# Mutating a minibinder against an HTH arsR-type domain-containing protein

The target is an HTH arsR-type domain-containing protein: MVRTPNSEPDVFGALSHPARRQMLEVLAEADYSVNEIAGHFAMSRPAVSQHLAILKDAGLVTDRREGRCIYYRMEPLGLKPVIDWVSHYRAFWPKHIEQLENLLDKMDE

The starting binder is: SEEERIERINKFIDAASEVLDEVEEKIDSDEAEELFFIASEMLEILLDLLEKVDNEEVEERLSKVSSKWIVAFIKLRDKLANQ

Predicted structure:
Amino acid sequence: MVRTPNSEPDVFGALSHPARRQMLEVLAEADYSVNEIAGHFAMSRPAVSQHLAILKDAGLVTDRREGRCIYYRMEPLGLKPVIDWVSHYRAFWPKHIEQLENLLDKMDE
Amino acid sequence: SEEERIERINKFIDAASEVLDEVEEKIDSDEAEELFFIASEMLEILLDLLEKVDNEEVEERLSKVSSKWIVAFIKLRDKLANQ
């Protein structure tokens, strides 16, 4: 029986580079093409594309083709490992649980 | 109805967005970390809901809130690293 090695880029590794974190900040405003994202950085379009590919392989962004352009957006499900990690760090603080329960009650209005 | 379910999900997304706005507003205070954990728990719930909902508007709105969460995470981590 052969155990599959860890062949997928991890989300934490993808977030380790400052430029990739800044690209996700830019994507908080809208879906953007590579050219539009590159306009925010002092780096070449191919370098931006390589960073976006790393983010995509980690599941943090998705792309779609619209005409001649490829647009990127944040993939929410790619954040689950990071959010799970954050939540486990704070899981035993009853104050946070009570505040969340109050917000959920407001959803049922 | 599905319309009512989508509306409730969108209200929860808006609530998470408001908590994240408060994190950034209060980034220099002791409250920012607690608010960020609250928003993180809200987003965890929203991501579980997204797996069960096939709705483009919800997906797009959650994409934006998830990006906002990343921004808040980076700012909070940078604040702690610079102390």

All structures and binding outcomes described here come from computation, not from measurement.

## 1. S66Y

True or false: the S66Y mutant is predicted to bind the target better than the starting design.

Result: False, it is predicted to underperform. In the starting design, S66 on the binder's third helix rests against target P76. With tyrosine there, no reliable bound structure emerges. A likely reading is that a large ring cannot fit where the small serine sits. The starting design remains the running best.

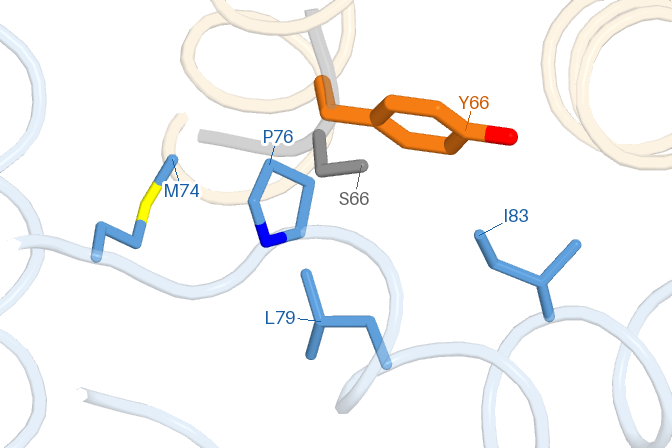
S66Y beside target M74, P76, L79 and I83, with the old side chain in gray, the new one in orange and target residues in blue. Dashes in these pictures mark polar contacts in a single prediction; only those that persist from model to model count as bonds in the text.

## 2. E33L

What is the verdict on E33L?

Result: Neutral for predicted binding. E33, on the binder's second helix, has no lasting partner on the target. Leucine reaches target W93, a reasonable pairing of nonpolar groups, but binder F37 loses its contact with target Y89. The gain and loss may cancel, and the mutation is not kept.

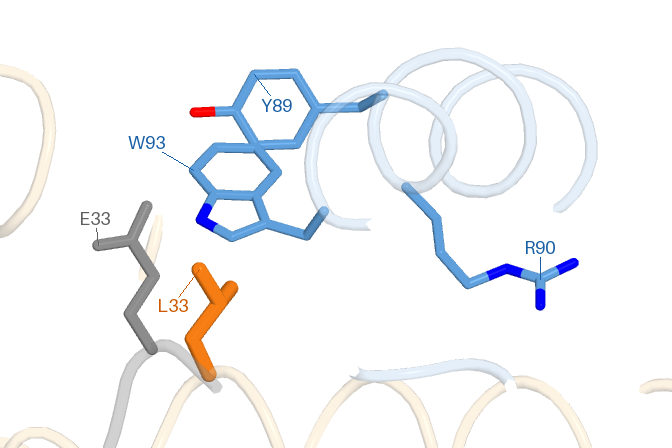
E33L shown with target Y89, R90 and W93.

## 3. L47W

What is the net effect on binding when the running best takes on L47W?

Result: A predicted net loss. Binder L47, on the second helix, nestles against target P76, L77 and K80. Leucine suits this patch, where even the lysine offers a hydrocarbon stem. The tryptophan mutant cannot be placed on the target with confidence, which suggests that being hydrophobic is not enough here and that shape also matters.

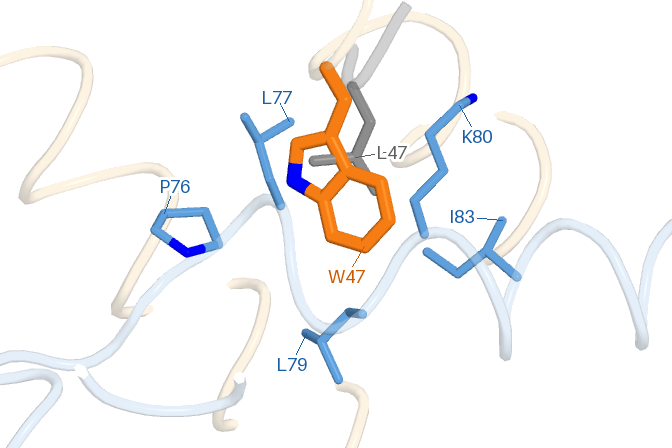
L47W among target P76, L77, L79, K80 and I83.

## 4. K11R

True or false: K11R is expected to outperform the running best in binding the target.

Result: False, the two are expected to roughly tie. Position 11 lies on the binder's first helix, and neither lysine nor arginine makes a persistent contact with the target from there. The swap preserves a long, positively charged side chain, so little change is plausible. Lysine stays.

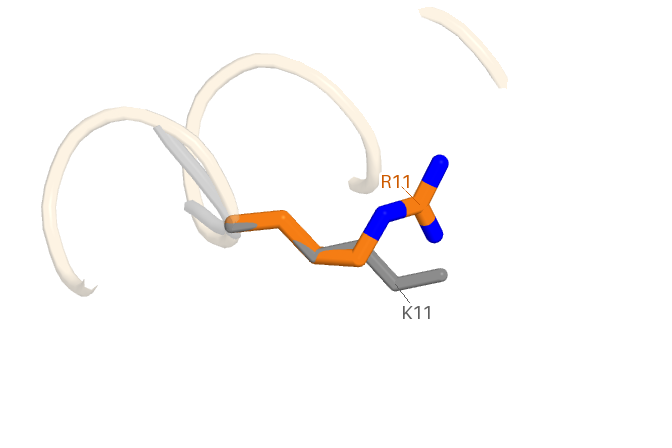
K11R with the old binder laid onto the new pose and no target residue near enough to draw.

## 5. K11Y

And the verdict on K11Y?

Result: Detrimental to predicted binding. Binder K11 has no stable target contact to lose, yet tyrosine leaves the binding arrangement uncertain. The contacts do not explain this. A position without a partner across the interface is not necessarily free to take any residue.

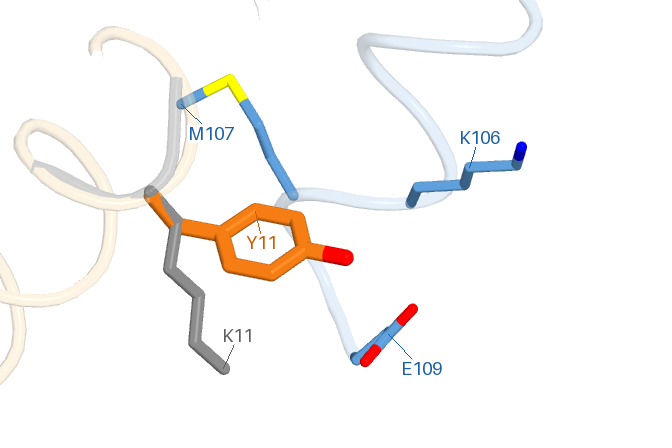
K11Y laid onto the earlier design's pose, near target K106, M107 and E109.

## 6. S63D

What does S63D do to binding overall?

Result: It brings a predicted net loss. S63, on the binder's third helix, hydrogen-bonds to the backbone of target M74 and lies against M74 and P76. The aspartate mutant yields no trustworthy complex. A carboxylate is costly to strip of water, so pressing one against these nonpolar residues may be the trouble.

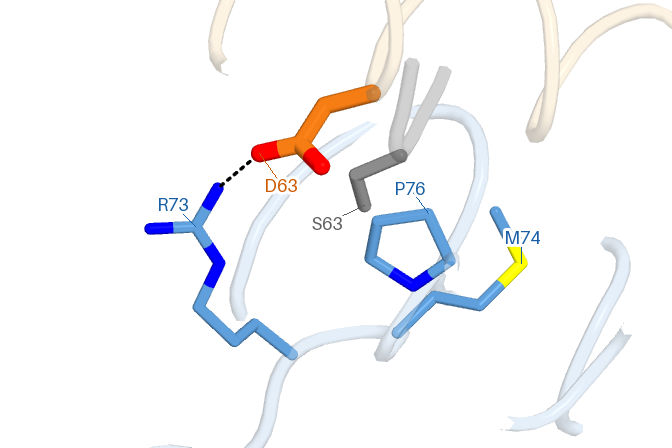
S63D next to target R73, M74 and P76.

## 7. S66W

True or false: the S66W mutant beats the running best in predicted binding.

Result: False, it falls short. Tryptophan replaces the binder serine that touches target P76, and the prediction no longer settles on a bound position. Tyrosine and tryptophan now tell the same story, strengthening the inference that this part of the third helix has little room for an aromatic ring.

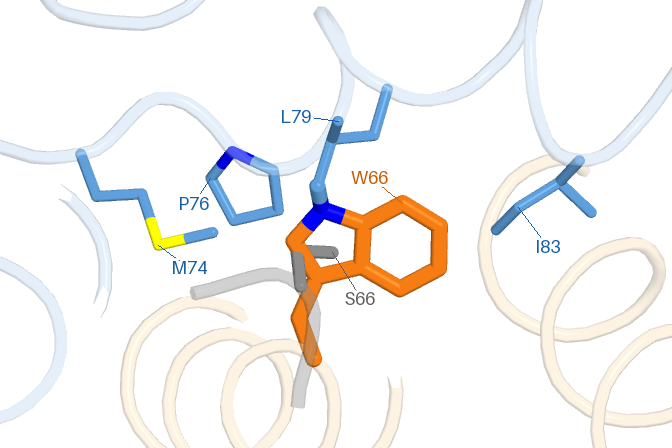
S66W with target M74, P76, L79 and I83.

## 8. L47K

How should we judge L47K?

Result: Detrimental, by prediction. Binder L47 fits against target P76, L77 and K80, whereas the lysine mutant has no dependable placement. Lysine would bring a charge onto a largely nonpolar patch, close to the like charge of target K80. Either effect could contribute, as could the loss of leucine's branched shape.

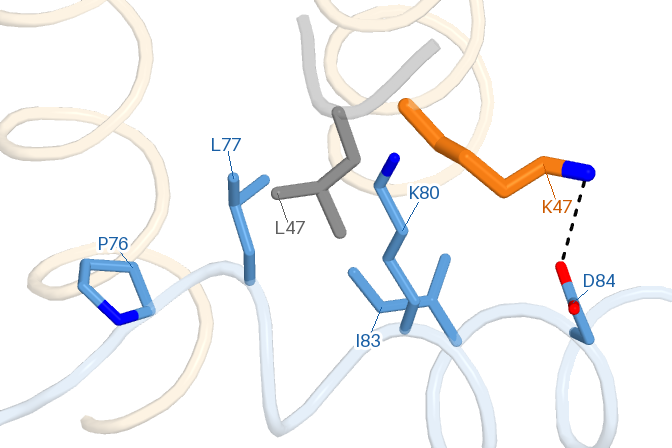
L47K facing target P76, L77, K80, I83 and D84.

## 9. S67R

What is the net effect on binding of altering the running best with S67R?

Result: A net loss in modelled binding. S67, on the binder's third helix, meets target A28, one small side chain against another. With arginine, the structure of the complex is in doubt. Small residues let helices approach closely, and a long charged one may hold them apart.

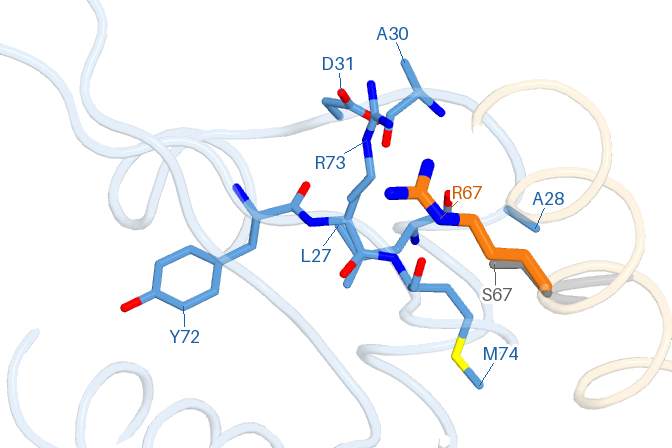
S67R laid onto the earlier design's pose, with target residues including L27, A28, A30, D31 and R73.

## 10. R8M

True or false: R8M is predicted to bind more strongly than the running best.

Result: False, it is predicted to bind less well. R8, on the binder's first helix, only grazes target M107 and D108, and the methionine mutant gives no convincing bound arrangement. Losing a weak attraction to D108 might matter, but such faint contacts cannot really account for the outcome.

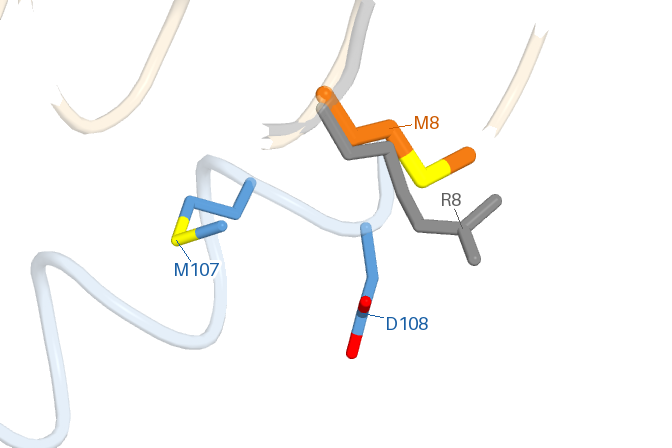
R8M laid onto the earlier design's pose, beside target M107 and D108.

## 11. V71F

What is the verdict on V71F?

Result: Neutral in the prediction. On the binder's third helix, valine and phenylalanine both lean on target E25, but the binder shifts in the mutant. Binder S40 and I70 pick up target V86 and P76, respectively, and binder E60 forms a salt bridge with target R73. Meanwhile binder F37, E44 and L62 come away from target Y89, I83 and P76, respectively. This looks like an even trade, and valine is retained.

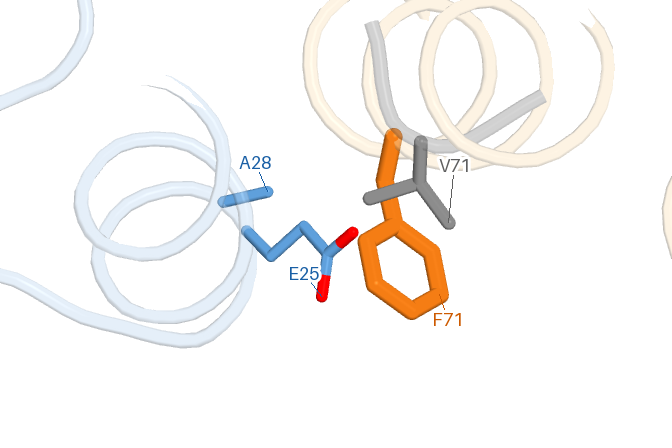
V71F alongside target E25 and A28.

## 12. F37W

On balance, how does F37W change binding?

Result: A net loss is predicted. F37, on the binder's second helix, lays its ring against target V86, Y89 and R90. Tryptophan is also aromatic, but this mutant cannot be positioned reliably. Its wider double ring may fit poorly on a surface that accommodates phenylalanine.

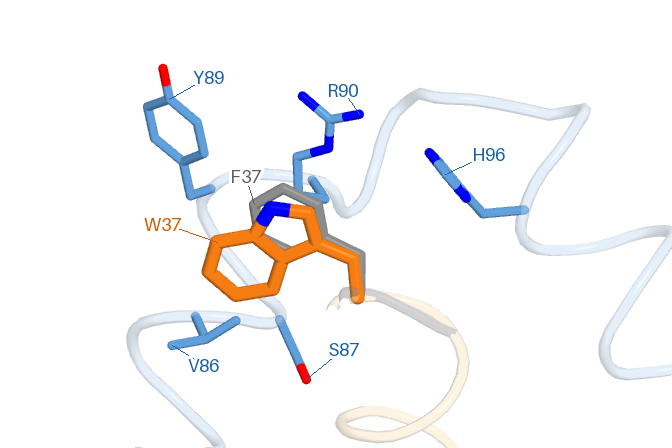
F37W laid onto the earlier design's pose, with target V86, S87, Y89, R90 and H96.

## 13. I38V

True or false: I38V improves on the running best in computed binding.

Result: False, the two come out about level. I38, on the binder's second helix, touches target Q99, and valine is a similarly branched residue with one carbon fewer. The mutant's bound structure is uncertain, so we cannot say whether that contact survives. The starting design is still the running best.

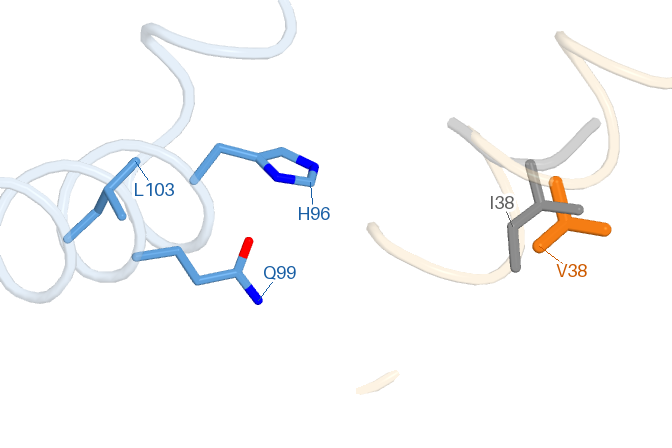
I38V near target H96, Q99 and L103.

## 14. L47E

What verdict does L47E earn?

Result: Detrimental to expected binding. One might imagine glutamate pairing with target K80, but no well-defined complex appears. The leucine it replaces also covers target P76 and L77, which offer a charge little in return. With tryptophan, lysine and glutamate all faring worse, binder position 47 seems to need a nonpolar side chain of moderate size.

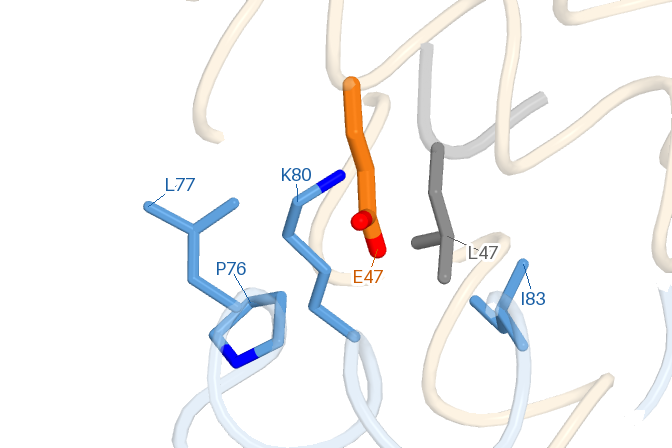
L47E opposite target P76, L77, K80 and I83.

## 15. L62V

What is the net effect on binding when L62V is made in the running best?

Result: A large net gain in predicted binding. Position 62, on the binder's third helix, touches target P76 as either leucine or valine, but with valine the binder sits differently. Binder S63 now meets target A28, binder K64 forms a salt bridge with target E29, and binder I70 reaches target R21.

There are losses too. Binder S63 gives up its hydrogen bond to the backbone of target M74, binder S66 leaves target P76, and binder F37 leaves target Y89. The shorter side chain may let the third helix settle more favorably against the target helix bearing R21, A28 and E29. L62V is carried forward as the new running best.

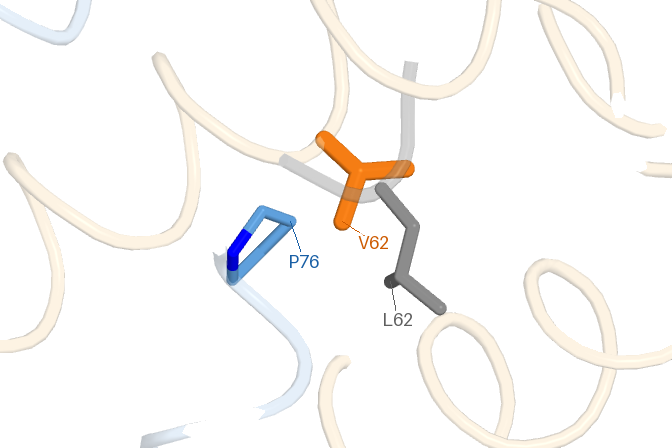
L62V beside target P76.

## 16. E34D

True or false: adding E34D is predicted to give better binding than L62V alone.

Result: False, the prediction is close to a tie. In the running best, E34 on the binder's second helix only brushes target H96. The shorter aspartate sits against H96 and hydrogen-bonds to both it and target Q99. Such bonds may merely replace ones made with water, which would explain why they add so little. E34D is not kept.

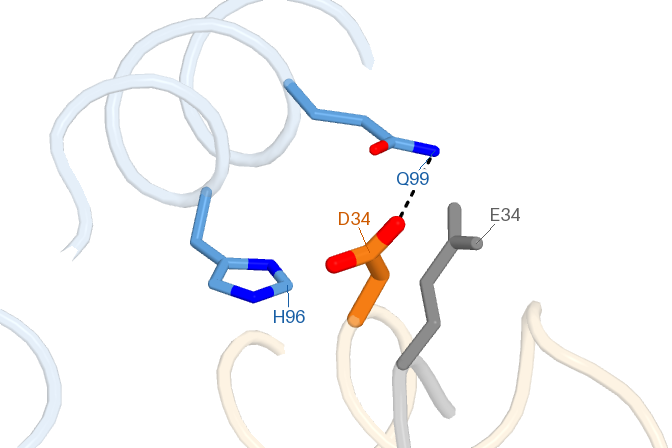
E34D with target H96 and Q99.

## 17. E59H

What is the verdict on E59H?

Result: Strongly beneficial for predicted binding. E59, on the binder's third helix, holds its negative charge close to that of target E75. Histidine removes this pairing, hydrogen-bonds to target R73, and rests against R73 and P76. Relief of repulsion and the new contacts probably both help, though this mutant cannot separate them. E59H joins L62V in the running best.

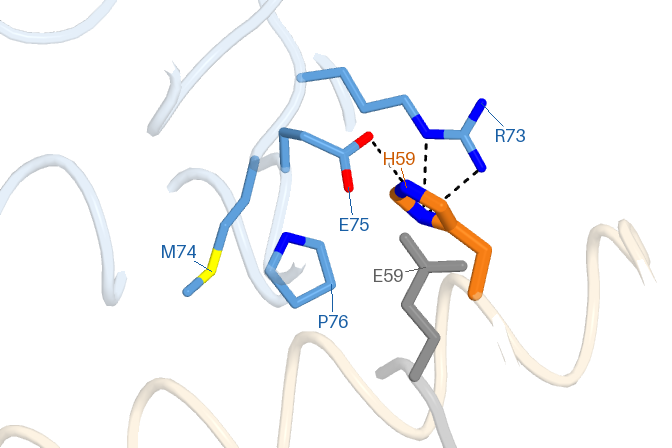
E59H among target R73, M74, E75 and P76.

## What the target wants from a binder

The best design overall is L62V/E59H, which is predicted to bind far better than the starting design and has a confidently modelled interface.

Its sequence is: SEEERIERINKFIDAASEVLDEVEEKIDSDEAEELFFIASEMLEILLDLLEKVDNEEVHERVSKVSSKWIVAFIKLRDKLANQ

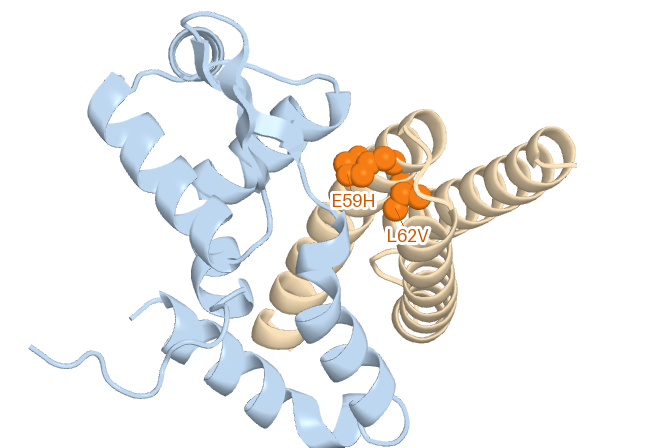
The whole final complex, with the target in pale blue, the binder in pale orange and the L62V/E59H side chains as orange spheres.

The predictions favor an interface built from the binder's second and third helices around a nonpolar center. Binder L47, L50 and V62 gather at target P76, with the leucines also covering L77. Binder F36, L43, W69 and F73 share the patch formed by target V82, I83 and V86, while binder I70 reaches target L15, R21 and L79. Of these binder positions, only 47 and 62 are tested by mutation: 47 favors leucine over bulky or charged replacements, and 62 favors valine over leucine.

Around that center, the predictions favor polar groups that complement the target. Histidine is preferred to glutamate at binder position 59, near target R73 and E75. In the final model, binder E34, E51, E56 and K64 form salt bridges with target R90, K80, R73 and E29, respectively, although the worth of each bridge is not isolated.

The predictions also favor keeping the small serines at binder positions 63, 66 and 67, along with binder F37, R8 and a positive residue at 11. Judged on the starting design, the things to avoid are aspartate at 63, large rings at 66, arginine at 67, tryptophan at 37, methionine at 8 and tyrosine at 11. Against this target, predicted binding appears to gain more from close fit and compatible charge than from added bulk.